# Antibody side chains against peptidoglycan-associated lipoprotein

The target is peptidoglycan-associated lipoprotein from Betaproteobacteria: MLDPFNPQSILAKQRSVYFDFNSFTVSEQYRGLVETHGKYLASTPQQRVVIEGNTDARGGSEYNLALGQRRAEAVRRMLTLLGVSDTQVETISLGKEKPKALGNTDADYAENRRADFNYKR

The starting antibody Fv, with heavy (HC) and light (LC) chains each numbered sequentially, is: VH: QVQLVQSGAEVKKPGSSVKVSCKASGYSLNSHPIHWVRQAPGQGLEWMGEIVHFYGGADYNQRFKGRVTITADESTSTAYMELSSLRSEDTAVYYCARDHPRRPGVFDIWGQGTLVTVSS VL: DIVMTQTPLSLSVTPGQPASISCRSSQSLLFYYGDYDLHWYLQKPGQSPQLLIYENSNRASGVPDRFSGSGSGTDFTLKISRVEAEDVGVYYCMQGLQHPFTFGQGTKLEIK

A model of the two together, with the target as the first chain:
């Protein structure tokens, strides 16, 4: 039923949380998404995940690396409060270097201000 | 023994720069963010910025952006804070502090402080 | 920026008596289903600050149980049940919820 490697699973379809500009606070609307991943990870102790923090293109690379890391750590912190082991979760920051959207519109920027759940087999 | 040891006091002229070092021992510098906090004489504590342990990324209090640079050298286990274009109001004790990797603002280890005096 | 407001700014306390310090934030410091990102530091005379209470109510290692933190939302309190001479110094609250991290103005505790 819950399988992050099945493209039809909710874990595969809803694997990104989004942030406002210059924020590393996960918006309340994504609380349920994180809880779904957390319950799965807590019930599956050998499953590992990498949380990848991202920013939009604005600002310097060093700032965006720090912001991306804080975004990933916020998600990790939520997961550990849900009972996920620290050994299951790795965080990395991609800063602005791996954009999902390549344009310069506000919508493109919003799509890049995210943290992604990247599950590892 | 986990500790942070800072460089010694400095006297600087207005318009110059200062670079304060913060050497970590007893743990890996990359395992915890390092923050910089200053305290002007008779005043409270003011957060200046941080450097994150994985990538060397830094974030700054906006009021200092443009004048503050925070860096780290993993090979010497040392973090640095450089403040440029010094003014007399930058006279303060500058502290480095170790943060918890997952509990932001939980500074469990502080350096001894470095007095920077800016006078003409 | 989240503004942190401490009251009182100064306390003079007879040894053995209780003390209470209030800290108010301009917005909630709750981290989801966790606790509040509100921390207390003590700076003893001539020393660096030291962590006293983290995440509202947890005593840092080595902190005596006469210190306690409580509160919710935007209103937090540090209590010392019986003040001792070694408790002299300046107490700061700080929020760790978002950048820039911000401190209260400090509360100076003295023995009278």
């Amino acid at each position: 039923m819950l399988d992050p490697f099945n493209p039809q699973s909710i874990l595969a379809k809803q694997r990104s949380v989004y942030f406002d500009f210059n924020s590393f606070t996960v918006s309340e609307q994504y609380r349920g998404l994180v809880e779904t991943h957390g319950k799965y990870l807590a019930s599956t102790p050998q499953q590992r995940v990498v949380i990848e923090g991202n920013t939009d293109a604005r600002g310097g690379s060093e700032y965006n690396l720090a912001l991306g890391q804080r975004r990933a750590e916020a998600v990790r912190r939520m997961l550990t409060l849900l009972g996920v082991s620290d050994t299951q979760v790795e965080t990395i920051s991609l800063g602005k270097e791996k954009p999902k959207a390549l344009g310069n519109t506000d919508a493109d920027y919003a799509e890049n201000r995210r943290a992604d759940f990247n599950y590892k087999r | 023994q986990v500790q942070l040891v800072q460089s010694g006091a400095e006297v600087k002229k207005p318009g110059s720069s200062v670079k304060v070092s913060c050497k970590a021992s007893g743990y890996s510098l990359n395992s915890h963010p390092i923050h910089w906090v200053r305290q002007a004489p008779g005043q409270g504590l003011e957060w200046m910025g941080e450097i994150v342990h994985f990538y060397g990324g830094a974030d700054y209090n906006q009021r200092f952006k443009g004048r503050v640079t925070i860096t780290a050298d993993e090979s010497t286990s040392t973090a640095y804070m450089e403040l440029s274009s010094l003014r007399s109001e930058d006279t303060a004790v500058y502290y480095c502090a170790r943060d918890h990797p997952r509990r932001p603002g939980v500074f469990d280890i502080w350096g001894q402080g470095t007095l920077v005096t800016v006078s003409s | 920026d989240i503004v942190m407001t401490q009251t009182p700014l100064s306390l003079s306390v007879t040894p053995g008596q209780p003390a209470s310090i209030s800290c108010r934030s301009s917005q909630s410091l709750l981290f989801y289903y966790g606790d509040y990102d509100l921390h207390w530091y003590l700076q003893k005379p001539g020393q660096s600050p030291q962590l006293l209470i983290y995440e509202n109510s947890n005593r840092a290692s080595g902190v005596p149980d006469r210190f306690s933190g409580s509160g919710s939302g935007t209103d937090f309190t540090l209590k010392i049940s019986r003040v001792e001479a070694e408790d002299v110094g300046v107490y700061y609250c700080m929020q760790g919820l978002q950048h820039p991290f911000t401190f209260g103005q400090g509360t100076k505790l003295e023995i009278k």

All complexes described here are computer models, and their binding outcomes are predicted rather than measured.

## The loops facing the target's helices

Trial 1 combines HC R103K with LC Y32F and scores far below the starting design. HC R103 has no steady contact, while LC Y32 touches target V26 and M78 and hydrogen-bonds to the V26 backbone. Phenylalanine lacks tyrosine's hydroxyl, but the variant cannot be placed reliably, so the cause is unclear.

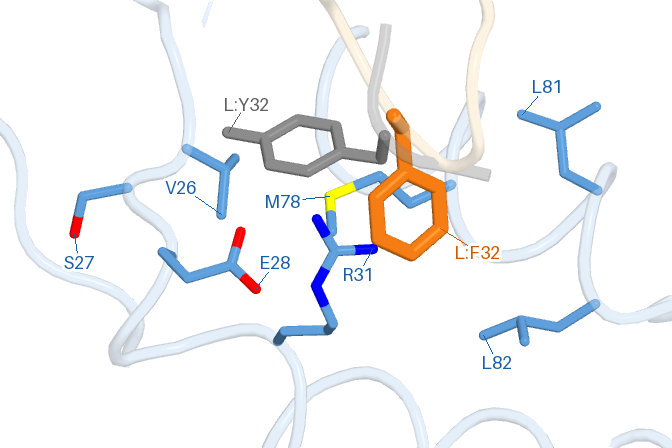
LC Y32F near target V26 and M78, with the old side chain gray, the new one orange and target residues blue. Each close-up shows one of several predicted models, with close polar atoms joined by dashes; the text goes by what most predictions agree on, which may be fewer bonds.

Trial 2, HC E50W with HC V52S, brings a large predicted loss. In CDR-H2, E50 forms a salt bridge with target R70, and V52 rests against target A66 and Q69. No dependable complex emerges. Replacing the acid with a bulky ring and shrinking its hydrophobic neighbor could both contribute.

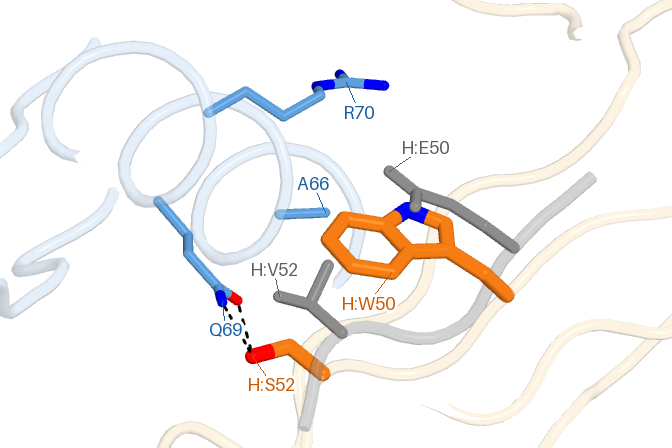
HC E50W and HC V52S beside target A66, Q69 and R70.

In trial 3, HC R102M and LC Y33E rank far lower than the start. HC R102 pairs with target D86, though it also lies near the like-charged target R76. LC Y33 covers target M78, L81 and L82, along with R31 and E35. A charge may suit that partly hydrophobic patch poorly, but the new contacts are uncertain.

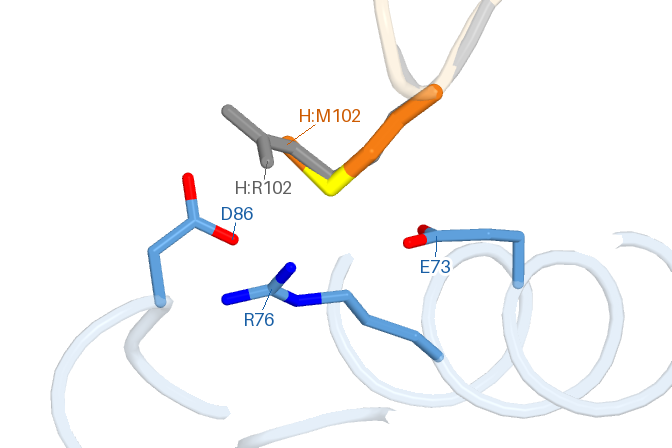
HC R102M, overlaid on the starting pose, near target E73, R76 and D86.

Trial 4 tries HC R102S with LC Y33K and also scores far below the start, with no trustworthy placement. Either charge at LC 33 thus accompanies a loss, consistent with a nonpolar preference, although both trials also remove HC R102. The starting design remains the current lead.

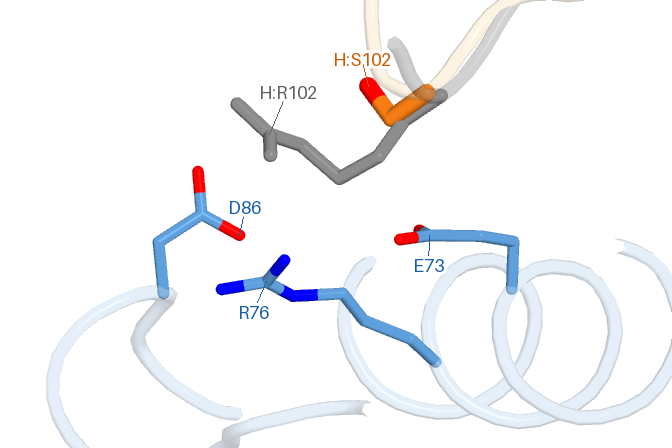
HC R102S, overlaid on the starting pose, near target E73, R76 and D86.

## CDR-H2 over target A66 and Q69

Trial 5 makes HC V52F and HC F54K, ranks higher, and becomes the current lead. HC F52 meets target A66 and Q69 as valine does, perhaps covering them more fully. HC F54 only grazes target Q69, and its replacement has no steady contact.

Elsewhere, HC Y55 gains a hydrogen bond to target Q69, and HC P101 gains a backbone hydrogen bond to target R70 and contact with E73. HC A58 loses its backbone bond to target E62, and HC P104 leaves target R77. Neither change can be credited alone.

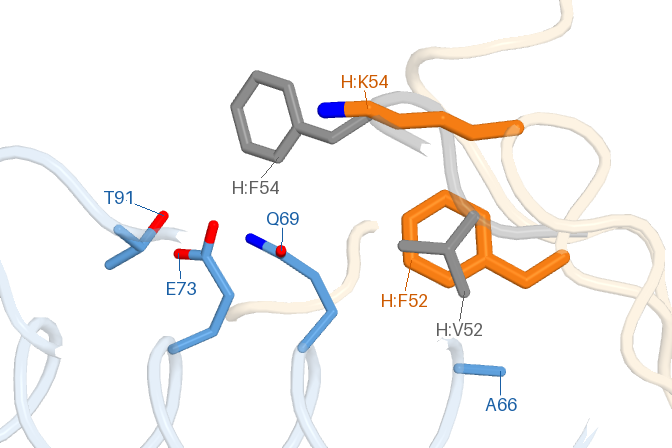
HC V52F and HC F54K with target A66, Q69, E73 and T91.

## Around target R77 and R70

Trial 6 pairs LC F31M with LC D37N, for a large predicted loss. In CDR-L1, F31 lies against target A74, R77, M78 and L81, while D37 forms a salt bridge with target R77. The variant has no reliable pose, but it gives up both a flat ring and a negative charge beside that arginine, a plausible cost.

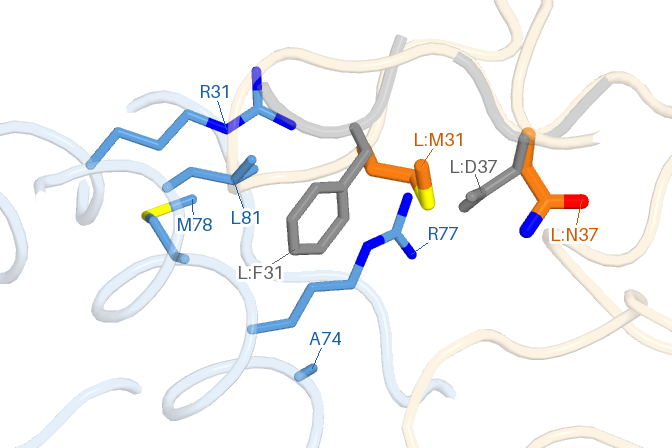
LC F31M and LC D37N, overlaid on the current lead's pose, near target A74, R77, M78 and L81.

With LC L30T and LC F31Y, trial 7 ranks far lower than the current lead. LC 30 brushes target R31 before and after. LC Y31 keeps the ring's contacts and adds a hydrogen bond to the backbone of target A74, and further contacts appear elsewhere. These contacts do not explain the loss, though burying a hydroxyl can cost more than its hydrogen bond repays.

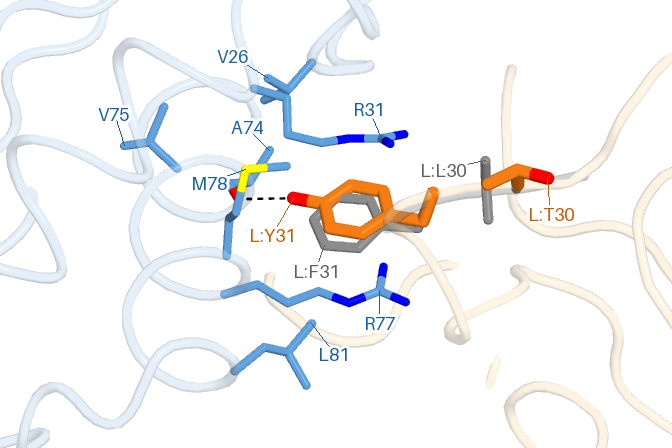
LC F31Y and LC L30T among target R31, A74, R77, M78 and L81.

Trial 8 joins HC R102N to LC F31Y and scores far below the current lead. Asparagine cannot reproduce the salt bridges that HC R102 now makes with target E73 and D86, and the variant's placement is uncertain. Since this trial shares LC F31Y with the previous one, the added hydroxyl is a suspect, though it is not isolated.

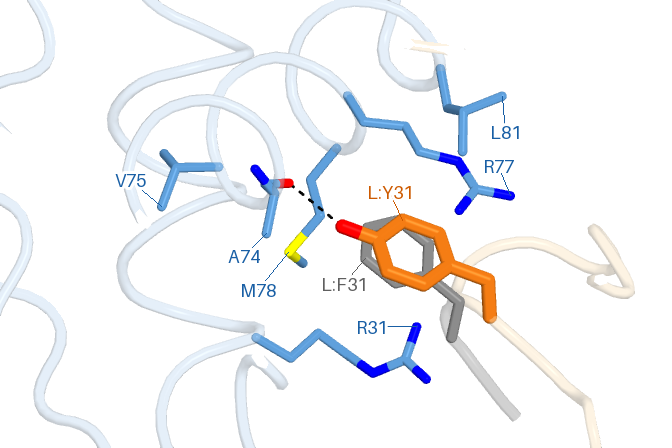
LC F31Y beside target A74, V75, R77 and M78.

Trial 9, HC P33R plus HC E50D, gives a large predicted loss. HC P33 sits at the edge of target R70, the salt-bridge partner of HC E50. An added arginine could repel R70, and a shorter acid could reach it less comfortably. Without a credible complex, both remain inferences.

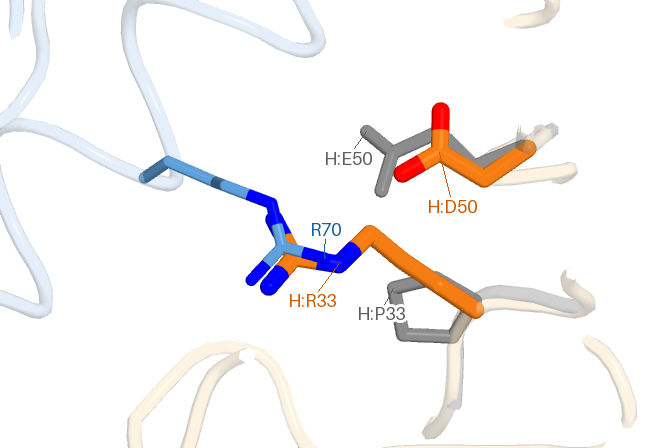
HC P33R and HC E50D, overlaid on the current lead's pose, around target R70.

## CDR-L1 over target M78, L81 and L82

Trial 10 introduces HC G57A, HC R103K and LC Y33L, and ranks lower than the current lead. HC A57 settles against target L65 and A66, where glycine makes only light contact nearby, and HC 103 still has no steady partner. LC Y33 merely skims target E35 in the current lead, and leucine skims target L81 and L82 instead. HC F52 gains target R70 while HC P104 loses target F24, leaving no clear cause.

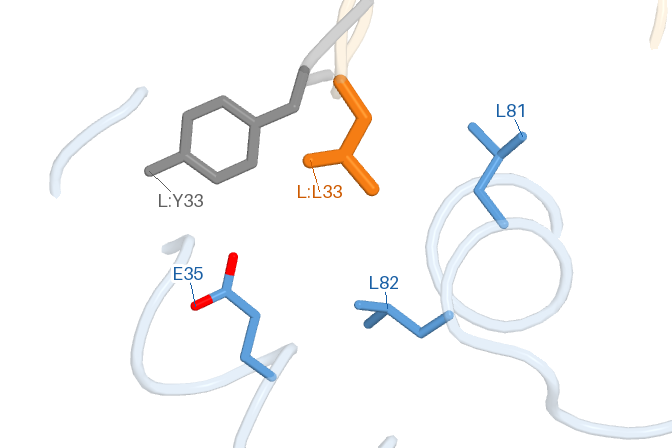
LC Y33L near target E35, L81 and L82.

In trial 11, LC Y32F and LC Y33L score far above the current lead, and both are carried forward. Before these changes, LC Y32 occupies the patch that LC Y33 holds at the start: target R31, E35, M78, L81 and L82. LC F32 keeps that packing without the hydrogen bond to E35, and LC L33 now sits against L81 and L82.

A more continuous hydrophobic surface may explain the gain. Each change has appeared in a losing trial alongside HC R103K, so either that lysine is costly or the surrounding sequence matters.

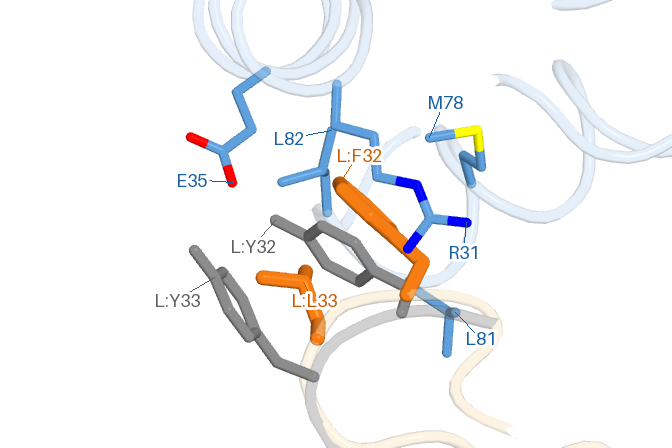
LC Y32F and LC Y33L with target R31, E35, M78, L81 and L82.

## CDR-H3 alongside CDR-L1

Trial 12 combines HC E50D, HC P104Q and LC F32V, and the predicted loss is large. LC V32 retains target R31 and M78 but no longer reaches E35, L81 or L82. HC D50 still pairs with target R70, and HC Q104 keeps target F24. However, R70 loses its contacts with HC D99, P101 and position 104. Thinner contact in either region could be responsible.

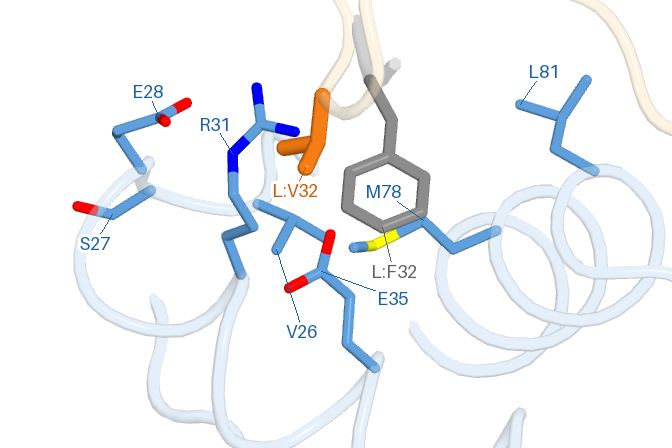
LC F32V near target R31, E35, M78 and L81.

Trial 13, HC R102P with LC D35V, ranks about level with the current lead, which stays. Proline only grazes target R77, giving up the salt bridges to target E73 and D86. LC V35 keeps contact with target L81 but loses aspartate's bridge to R77. Those bridges may contribute little, or their loss may be offset by valine's packing and less repulsion from target R76.

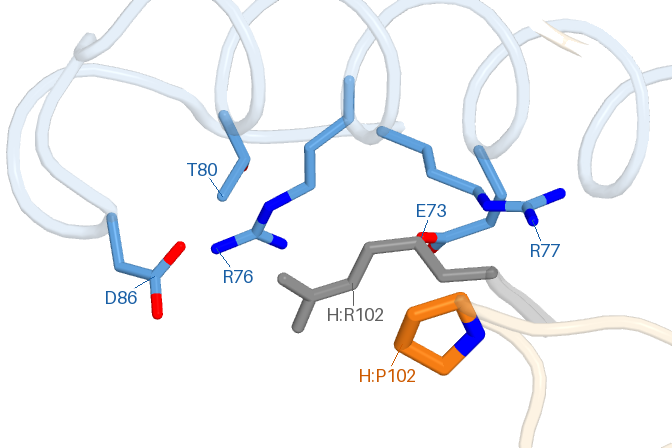
HC R102P among target E73, R76, R77 and D86.

Trial 14 makes HC D99E, LC L30Y and LC D35V, a predicted gain that becomes the current lead. HC E99 preserves the salt bridge to target R70 with a longer side chain. LC Y30 lies against target R31, where leucine has no steady contact, and LC V35 again keeps target L81 while dropping the R77 bridge.

HC A58 regains its backbone bond to target E62, and HC R102 and P104 gain contacts with target R77. Meanwhile HC P101 leaves target R70 and E73, and HC Y55 leaves target L65. Broader CDR-L1 packing may help, but no single change is isolated.

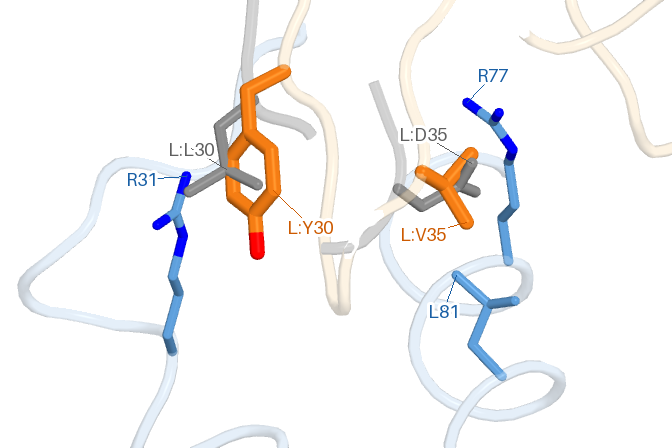
LC D35V and LC L30Y beside target R31, R77 and L81.

## The whole interface

The best design comes from trial 14 and ranks far higher than the start, with a confidently predicted interface. It carries HC V52F, F54K and D99E, and LC L30Y, Y32F, Y33L and D35V.

Its sequence is: VH: QVQLVQSGAEVKKPGSSVKVSCKASGYSLNSHPIHWVRQAPGQGLEWMGEIFHKYGGADYNQRFKGRVTITADESTSTAYMELSSLRSEDTAVYYCAREHPRRPGVFDIWGQGTLVTVSS VL: DIVMTQTPLSLSVTPGQPASISCRSSQSLYFFLGVYDLHWYLQKPGQSPQLLIYENSNRASGVPDRFSGSGSGTDFTLKISRVEAEDVGVYYCMQGLQHPFTFGQGTKLEIK

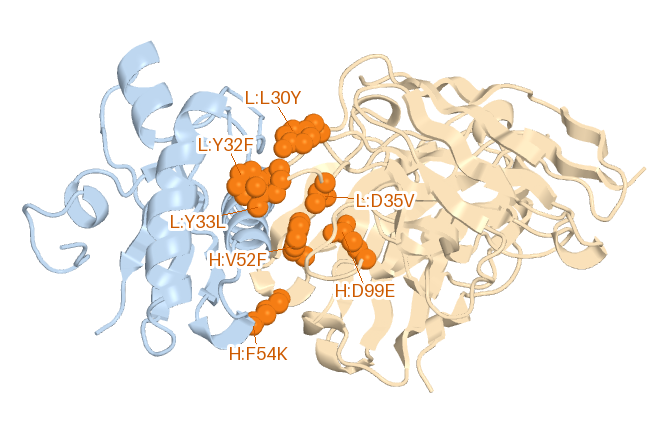
The final complex, with the target pale blue, the binder pale orange and side chains that differ from the start as orange spheres.

The predictions favor a nonpolar CDR-L1 surface over target M78, L81 and L82: phenylalanines at LC 31 and 32, leucine at 33 and valine at 35, with tyrosine at 30 against target R31. They also favor acids facing the target's arginines, HC E50 and E99 for R70 and LC D37 and E55 for R77, plus an aromatic ring at HC 52 over target A66 and Q69. The salt bridges from HC 102 and LC 35 appear more dispensable.

The predictions disfavor designs with a charge at LC 33, tyrosine or methionine at LC 31, a small residue at LC 32, arginine at HC 33, lysine at HC 103, or replacements for HC E50 or LC D37. Each of these is tested only alongside other changes, so the cautions are firmest for the combinations tried.